Interviewer: The target is an HTH merR-type domain-containing protein from Bacillales: MKIGELSRLTGASTRSIRHYEKKKILPAVRLGNDYREFDESAVERIRIIQLYLGLGLTVEQIENILRGENSGPEEYEFCEEMLELYRQKADRIQEQIRDLQTVKARLDRQIKAMLDKKRARERAALSEGAEQTAPV

The starting binder is: NELERMIEEVRRNPSLEAVREAMRRLFEARRAAAGDPARREEIEALLFAAIHLFFFLERRRRRRR

Structure prediction before any mutation:
């Protein structure tokens, strides 16, 4: 199938598909003179890539998983490299959560300060109204 | 659960072809569950298990050949 049909079937843009091929995470397919041709394994591979991107992995990290260098102790059905990568990503996300909580706390303090000023301005406006009605 | 039984059968008798078929069915089920986040999460857990098994088998094939 051509790159346009592959894009339609997977939802990946043609720019992304070319990027995945350039990074060697999409299977090698027969290259035509002017066009690239893809088979069903390309659809499968892009859907796998999209799942990993959804976990926050980079294309480079995905390439490392797919390459599998020095990986796969045969006594395990799991990839220890994938487990460690997932753990590192979870730790990074936890740190991002902490950073966002800090930003929220700063915003909450600003909101309180603004509300305090708003109440003070409202009290001053009521006092100004009483002064305007007072005899000169 | 049909999808869970499928994955367990593939784990007991693994082949690249069987795992690929399992992944295809799981991706279809995930797409069909677009409006059900809890169901999508269950399917995704099975998908990652199948994907892990797929790469494990691919790496073993490459080492033997």
């Amino acid at each position: 199938m051509k790159i346009g049909e592959l894009s339609r079937l997977t939802g990946a843009s043609t720019r992304s598909i070319r990027h995945y091929e350039k990074k060697k995470i999409l299977p090698a397919v027969r290259l035509g003179n002017d066009y690239r041709e893809f088979d069903e394994s390309a659809v499968e591979r892009i859907r796998i890539i999209q799942l990993y991107l959804g976990l926050g992995l980079t294309v480079e990290q995905i390439e490392n998983i797919l390459r599998g260098e020095n990986s796969g102790p045969e006594e395990y059905e799991f990839c220890e490299e994938m487990l460690e990568l997932y753990r590192q990503k979870a730790d990074r996300i936890q740190e991002q959560i902490r950073d966002l909580q800090t930003v929220k706390a700063r915003l909450d303090r600003q909101i309180k300060a603004m509300l305090d000023k708003k109440r003070a301005r409202e009290r001053a406006a009521l006092s100004e109204g009483a002064e305007q009605t007072a005899p000169v | 659960n049909e999808l869970e039984r499928m994955i367990e059968e593939v784990r007991r008798n693994p082949s690249l072809e069987a795992v690929r078929e399992a992944m295809r069915r799981l991706f279809e089920a995930r797409r069909a569950a677009a409006g059900d986040p809890a169901r999508r999460e269950e399917i995704e857990a099975l998908l990652f298990a199948a994907i892990h098994l797929f790469f494990f088998l691919e790496r073993r094939r490459r080492r033997r050949r």

Designer: All structures and binding outcomes here are computed estimates; none has been measured.

Interviewer: Binder Arg30 rests against target Leu51, and binder Arg63 forms a salt bridge with target Glu74. Does Arg30→Tyr/Arg63→Gln weaken or strengthen binding?

Designer: It greatly weakens predicted binding, and no reliable binding mode emerges. Losing the charge pair may contribute, but either substitution could be responsible.

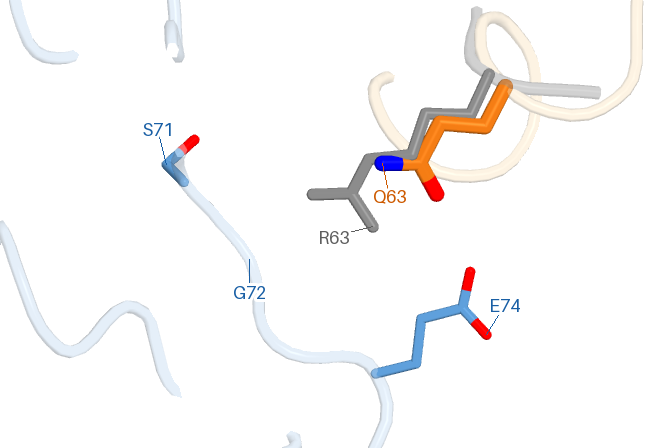
Arg63→Gln overlaid on the parent's pose near target Ser71, Gly72 and Glu74, with the old side chain gray, the new orange and target residues blue. These views use one predicted model apiece and draw its polar contacts as dashes; the text goes by what most predictions agree on, which may be fewer bonds.

Interviewer: Binder Phe54 grazes target Arg45, and binder Phe56 meets target Tyr76. Does Phe54→Leu/Phe56→Tyr strengthen binding?

Designer: Yes, predicted binding strengthens, making this design the parent for further substitutions. On helix 3, Leu54 brushes target Glu44 and Ile48, while Tyr56 contacts target Glu75 and Tyr76. A hydroxyl-bearing ring may suit that acidic loop, though its effect isn't isolated.

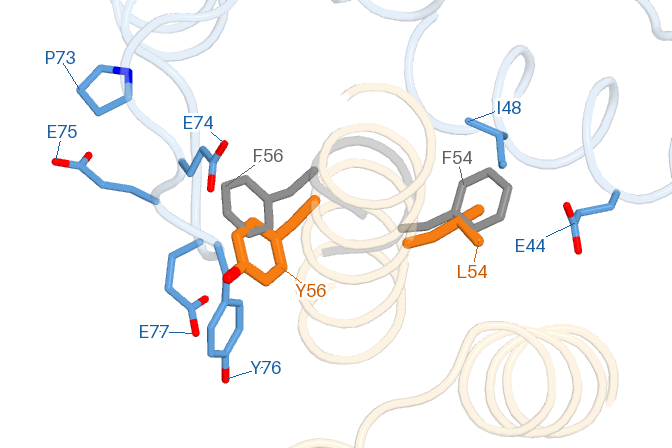
Phe54→Leu/Phe56→Tyr with target Glu44, Ile48, Glu75 and Tyr76.

Interviewer: Binder Arg11 and Arg20 form salt bridges with target Glu77 and Glu44, respectively. Is Arg11→Met/Arg20→His deleterious?

Designer: Yes, severely in the prediction, which cannot place the binder with confidence. Methionine is neutral and histidine mostly so, probably removing both attractions.

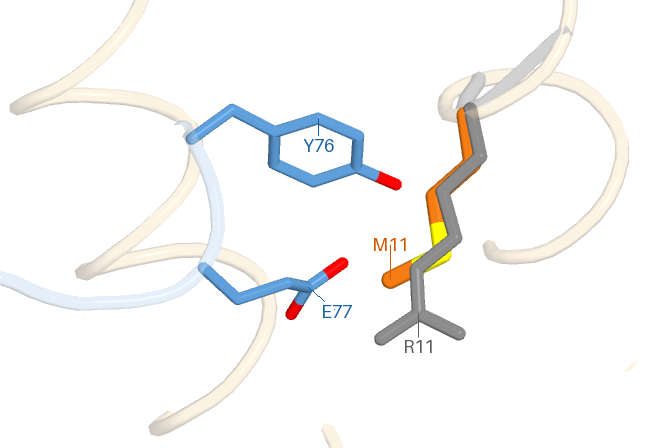
Arg11→Met overlaid on the parent's pose beside target Tyr76 and Glu77.

Interviewer: Binder Phe27 lies against target Arg47 and Leu51; binder Arg63 pairs with target Glu74. With Phe27→Gln/Arg63→Tyr, would the complex be more or less stable?

Designer: Much less stable, as modelled, with no dependable arrangement. Giving up both hydrophobic packing and a salt bridge is a plausible cause.

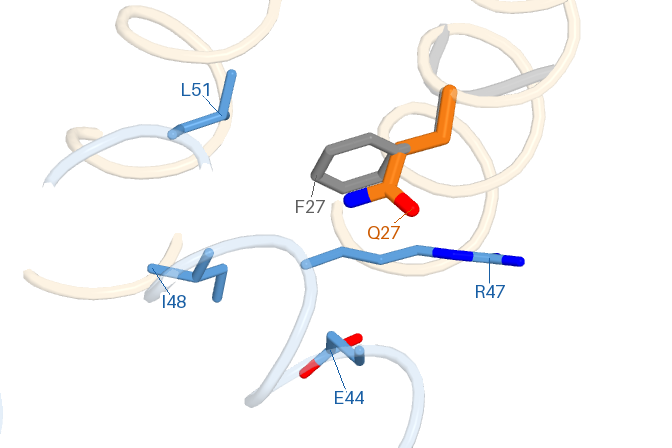
Phe27→Gln overlaid on the parent's pose near target Arg47, Ile48 and Leu51.

Interviewer: Binder His52 hydrogen-bonds to target Tyr86, and binder Arg63 retains its bridge. If built, would His52→Leu/Arg63→His beat the parent?

Designer: Probably not; it is predicted to fall far short. Its placement is uncertain, perhaps because leucine cannot make that hydrogen bond and histidine poorly replaces arginine's charge.

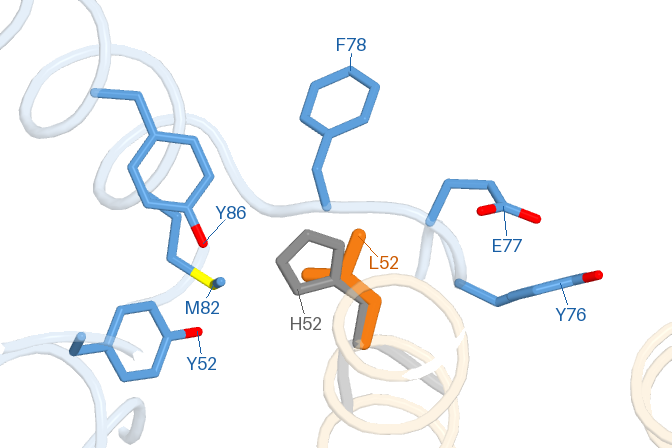
His52→Leu overlaid on the parent's pose near target Met82 and Tyr86.

Interviewer: Binder Leu54 skims target Glu44 and Ile48, and binder Arg59 skims target Glu75 and Phe78. Any binding benefit from Leu54→Tyr/Arg59→Lys?

Designer: None; it's a predicted liability. The binder shifts, with Tyr54 just reaching target Ser41, and Lys59 grazing target Arg67 and Gly68. Packing against target Glu44, Ile65 and Glu74 diminishes, possibly outweighing gains elsewhere.

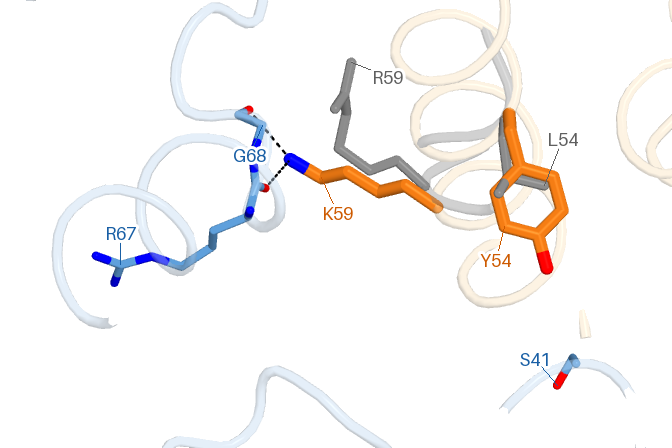
Leu54→Tyr/Arg59→Lys near target Ser41, Arg67 and Gly68, with the parent overlaid on the new pose.

Interviewer: Binder Arg31 has no steady partner, while binder Phe55 touches target Tyr52, Ile65, Leu66 and Met82. Does Arg31→Glu/Phe55→Leu weaken or strengthen binding?

Designer: It strengthens modelled binding and becomes the parent. Glu31 stays unengaged, and Leu55 keeps only target Leu66. Binder Arg63 loses its bridge, but binder Glu58 gains one with target Arg45, and binder Arg59 hydrogen-bonds to target Ile65's backbone. The smaller leucine may let helix 3 settle differently.

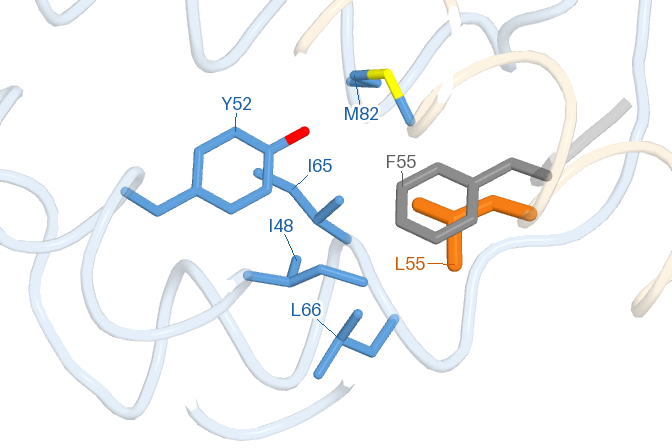
Phe55→Leu among target Tyr52, Ile65, Leu66 and Met82.

Interviewer: Binder Arg24 brushes target Glu40; binder Glu58 pairs with target Arg45 but sits near target Glu44. Does Arg24→Ala/Glu58→Gln strengthen binding?

Designer: No, predicted binding gets weaker. Neither replacement holds a contact, suggesting the salt bridge is worth more than relief from the neighboring negative charge.

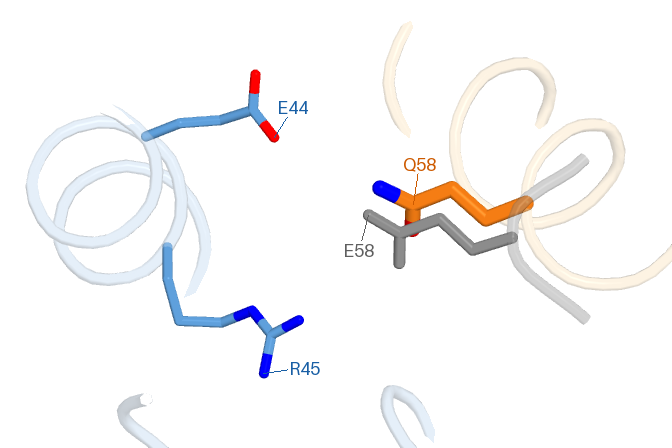
Glu58→Gln beside target Glu44 and Arg45.

Interviewer: Binder Met6 makes no lasting contact, and binder Phe27 leans on target Arg47 and Leu51. Is Met6→Leu/Phe27→Tyr deleterious?

Designer: Yes, by prediction. Leu6 remains unengaged and Tyr27 keeps the same partners, yet binder Met23 leaves target Glu44 and binder Glu58 loses its bridge. The local contacts don't explain why.

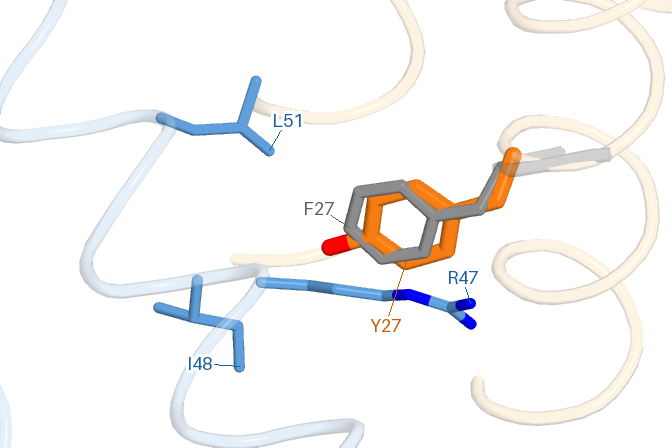
Phe27→Tyr beside target Arg47, Ile48 and Leu51.

Interviewer: Binder Leu47 meets target Leu51, and binder Leu53 grazes target Glu77. Would Leu47→Pro/Leu53→Met make the complex more or less stable?

Designer: Far less stable, as computed, with no convincing placement. Proline lacks the backbone hydrogen a helix needs, so it may disrupt helix 3.

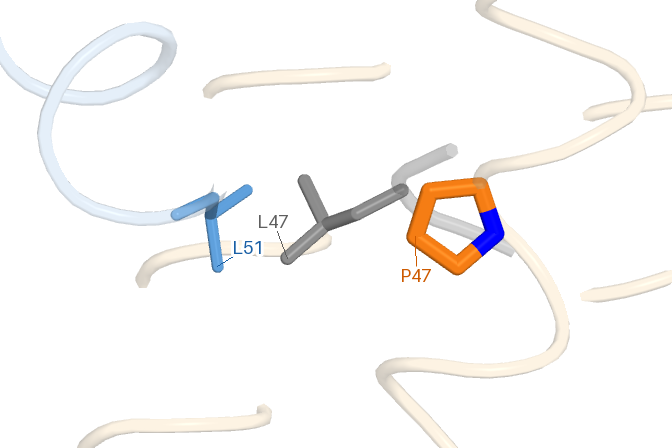
Leu47→Pro overlaid on the parent's pose beside target Leu51.

Interviewer: On helix 2, binder Phe27 contacts target Arg47 and Leu51, and binder Arg30 just reaches the latter. Would Phe27→Trp/Arg30→Ser beat the parent?

Designer: Probably not; it is expected to fall short. Trp27 keeps both partners, Ser30 has none, and binder Leu47 loses target Leu51. The larger ring may crowd that patch.

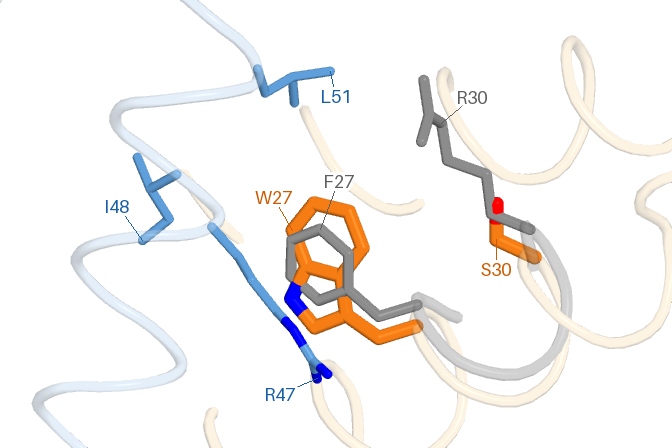
Phe27→Trp/Arg30→Ser with target Arg47, Ile48 and Leu51.

Interviewer: Binder Phe27 covers that same patch, while binder Arg59 hydrogen-bonds to the target backbone at Ile65 and Gly68. Any benefit from Phe27→Asp/Arg59→Lys?

Designer: None; it's a large predicted liability, leaving the binding mode unresolved. Aspartate probably suits the hydrophobic patch poorly, and lysine cannot reproduce arginine's hydrogen-bonding geometry.

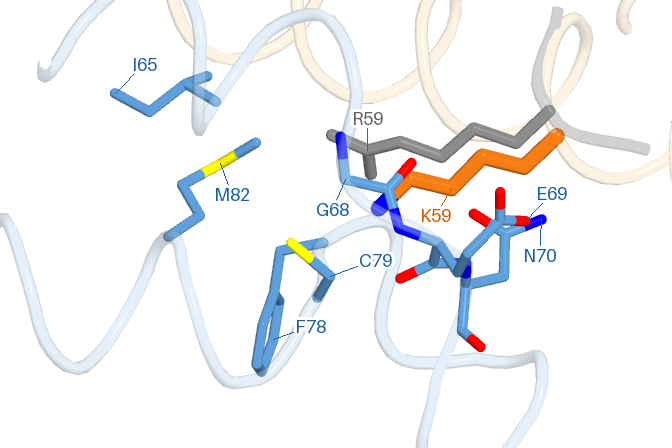
Arg59→Lys overlaid on the parent's pose near target Ile65, Gly68, Glu69 and Asn70.

Interviewer: Binder Leu55 touches target Leu66, and binder Arg62 hydrogen-bonds to target Gly68's backbone. Does Leu55→Phe/Arg62→Asp weaken or strengthen binding?

Designer: It weakens predicted binding. Phe55 regains target Ile65, but Asp62 holds nothing, binder Glu58 loses its bridge, and binder Arg59 loses its bond to target Ile65. That fits leucine permitting those polar contacts, although the aspartate confounds the comparison.

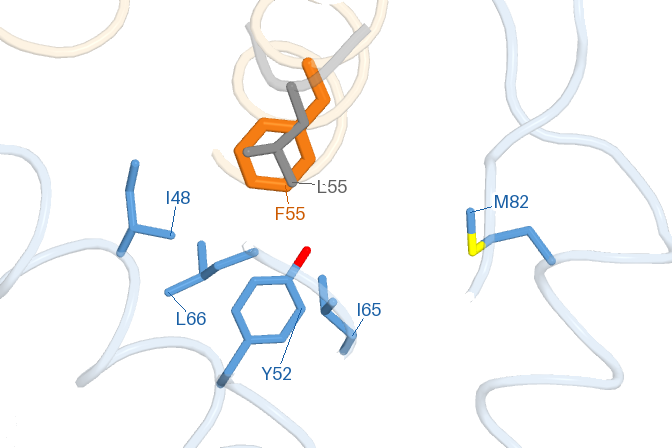
Leu55→Phe among target Tyr52, Ile65, Leu66 and Met82.

Interviewer: Binder Arg20 pairs with target Glu44, and binder Phe27 sits against target Arg47 and Leu51. Does Arg20→Gln/Phe27→Leu strengthen binding?

Designer: No, modelled binding gets much weaker, without a trustworthy pose. Helix 2 may lose its grip when both the charge and the broad ring go.

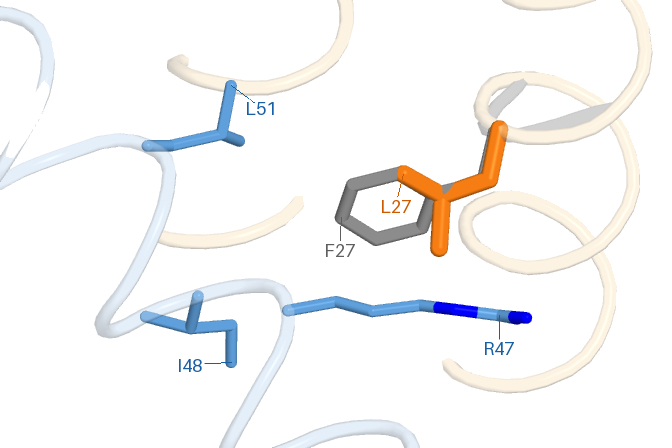
Phe27→Leu overlaid on the parent's pose near target Arg47, Ile48 and Leu51.

Interviewer: Binder Ile51 contacts target Ile48 and Tyr52; binder His52 touches target Met82 and hydrogen-bonds to target Tyr86. Is Ile51→Ala/His52→Trp deleterious?

Designer: No, it is predicted to be advantageous and becomes the parent. The binder shifts, with Ala51 keeping target Ile48. Trp52 nestles among target Glu75, Tyr76, Cys79 and Met82, hydrogen-bonding to target Pro73's backbone. Tryptophan offers a broad surface plus a hydrogen-bond donor, and alanine may make room for the move; neither is tested alone.

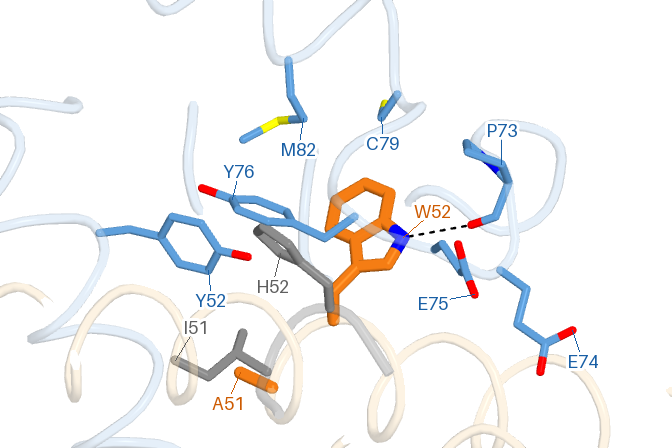
Ile51→Ala/His52→Trp with target Tyr52, Pro73, Glu75, Tyr76, Cys79 and Met82.

Interviewer: Binder Ala49 skims target Tyr76 and Glu77, while binder Tyr56 now rests on target Pro73 and Glu74. Would Ala49→Gly/Tyr56→Thr make the complex more or less stable?

Designer: Much less stable, by prediction. Gly49 grazes target Tyr76, Thr56 disengages, and binder Trp52 loses its backbone bond. Threonine is probably too short to reach the loop, and glycine may loosen the helix.

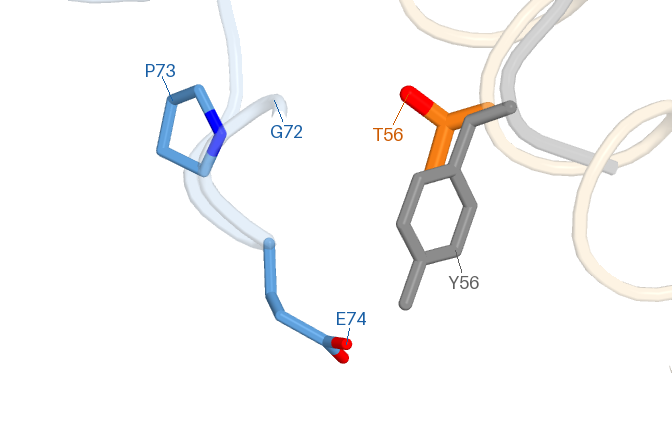
Tyr56→Thr beside target Gly72, Pro73 and Glu74.

Interviewer: Binder Ala51 meets target Ile48, and binder Tyr56 lies along that loop. If built, would Ala51→Val/Tyr56→Val beat the parent?

Designer: Probably not; predicted binding falls far short. Val51 adds target Tyr52, but Val56 only brushes target Glu74 and Glu75, and binder Phe27 and Trp52 lose some packing. Removing the ring again looks costly, though valine's bulk at 51 could contribute.

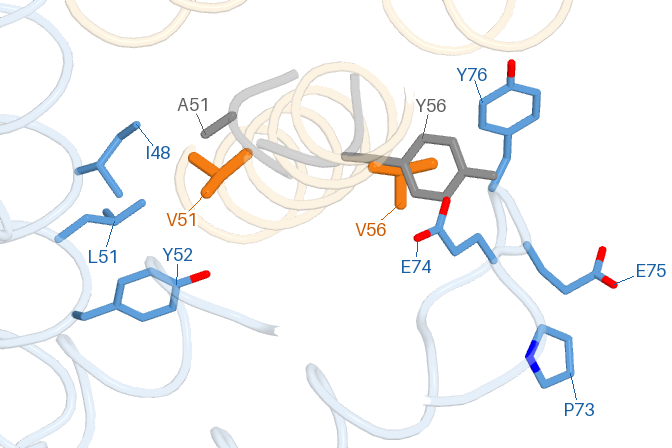
Ala51→Val/Tyr56→Val with target Ile48, Tyr52, Pro73, Glu74 and Glu75.

Interviewer: Binder Leu47 touches target Leu51, and binder Arg63 now hydrogen-bonds to target Glu69's backbone. Any benefit from Leu47→Phe/Arg63→Tyr?

Designer: None; it's a major predicted liability, with no reliable complex. Crowding around target Leu51 or losing the backbone bond could explain it.

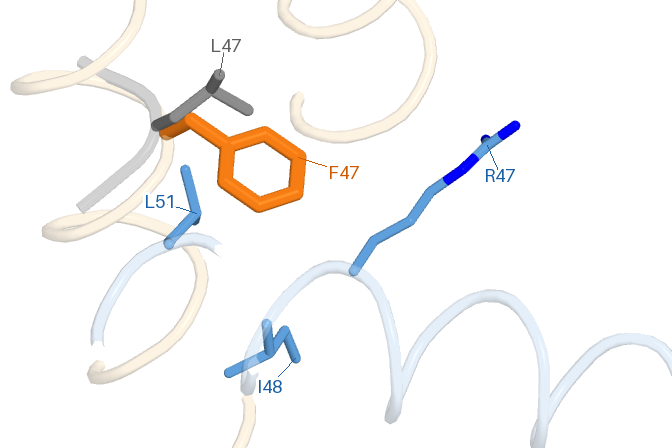
Leu47→Phe overlaid on the parent's pose near target Arg47, Ile48 and Leu51.

Interviewer: Which design comes out best overall?

Designer: The one carrying Arg31→Glu/Ile51→Ala/His52→Trp/Phe54→Leu/Phe55→Leu/Phe56→Tyr. It is predicted to bind far better than the start, with a confidently modelled interface.

Its sequence is: NELERMIEEVRRNPSLEAVREAMRRLFEAREAAAGDPARREEIEALLFAAAWLLLYLERRRRRRR

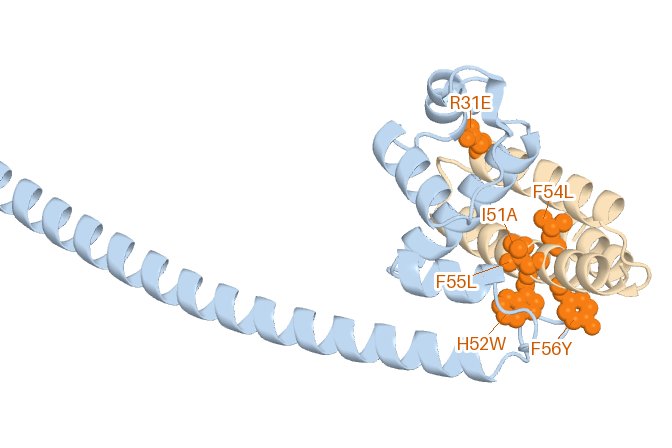
The final complex, with the target pale blue, the binder pale orange and side chains differing from the start as orange spheres.

Interviewer: What does this target want from a binder?

Designer: Because substitutions come in pairs, individual preferences are inferences. The predictions favor a hydrophobic center, with binder Met23, Phe27, Leu47, Phe48 and a small Ala51 covering the patch around target Ile48 and Leu51. They favor aromatic binder Trp52 and Tyr56 along the target's Pro73–Tyr76 loop, and a moderately sized binder Leu55 against target Leu66.

Around these, they favor complementary charges: binder Arg11, Arg20 and Glu58 opposite target Glu77, Glu44 and Arg45, respectively, with binder Arg59 and Arg63 donating hydrogen bonds to the target backbone. They disfavor designs that remove those charges, replace binder Phe27, shrink binder Tyr56, or put proline or glycine into helix 3.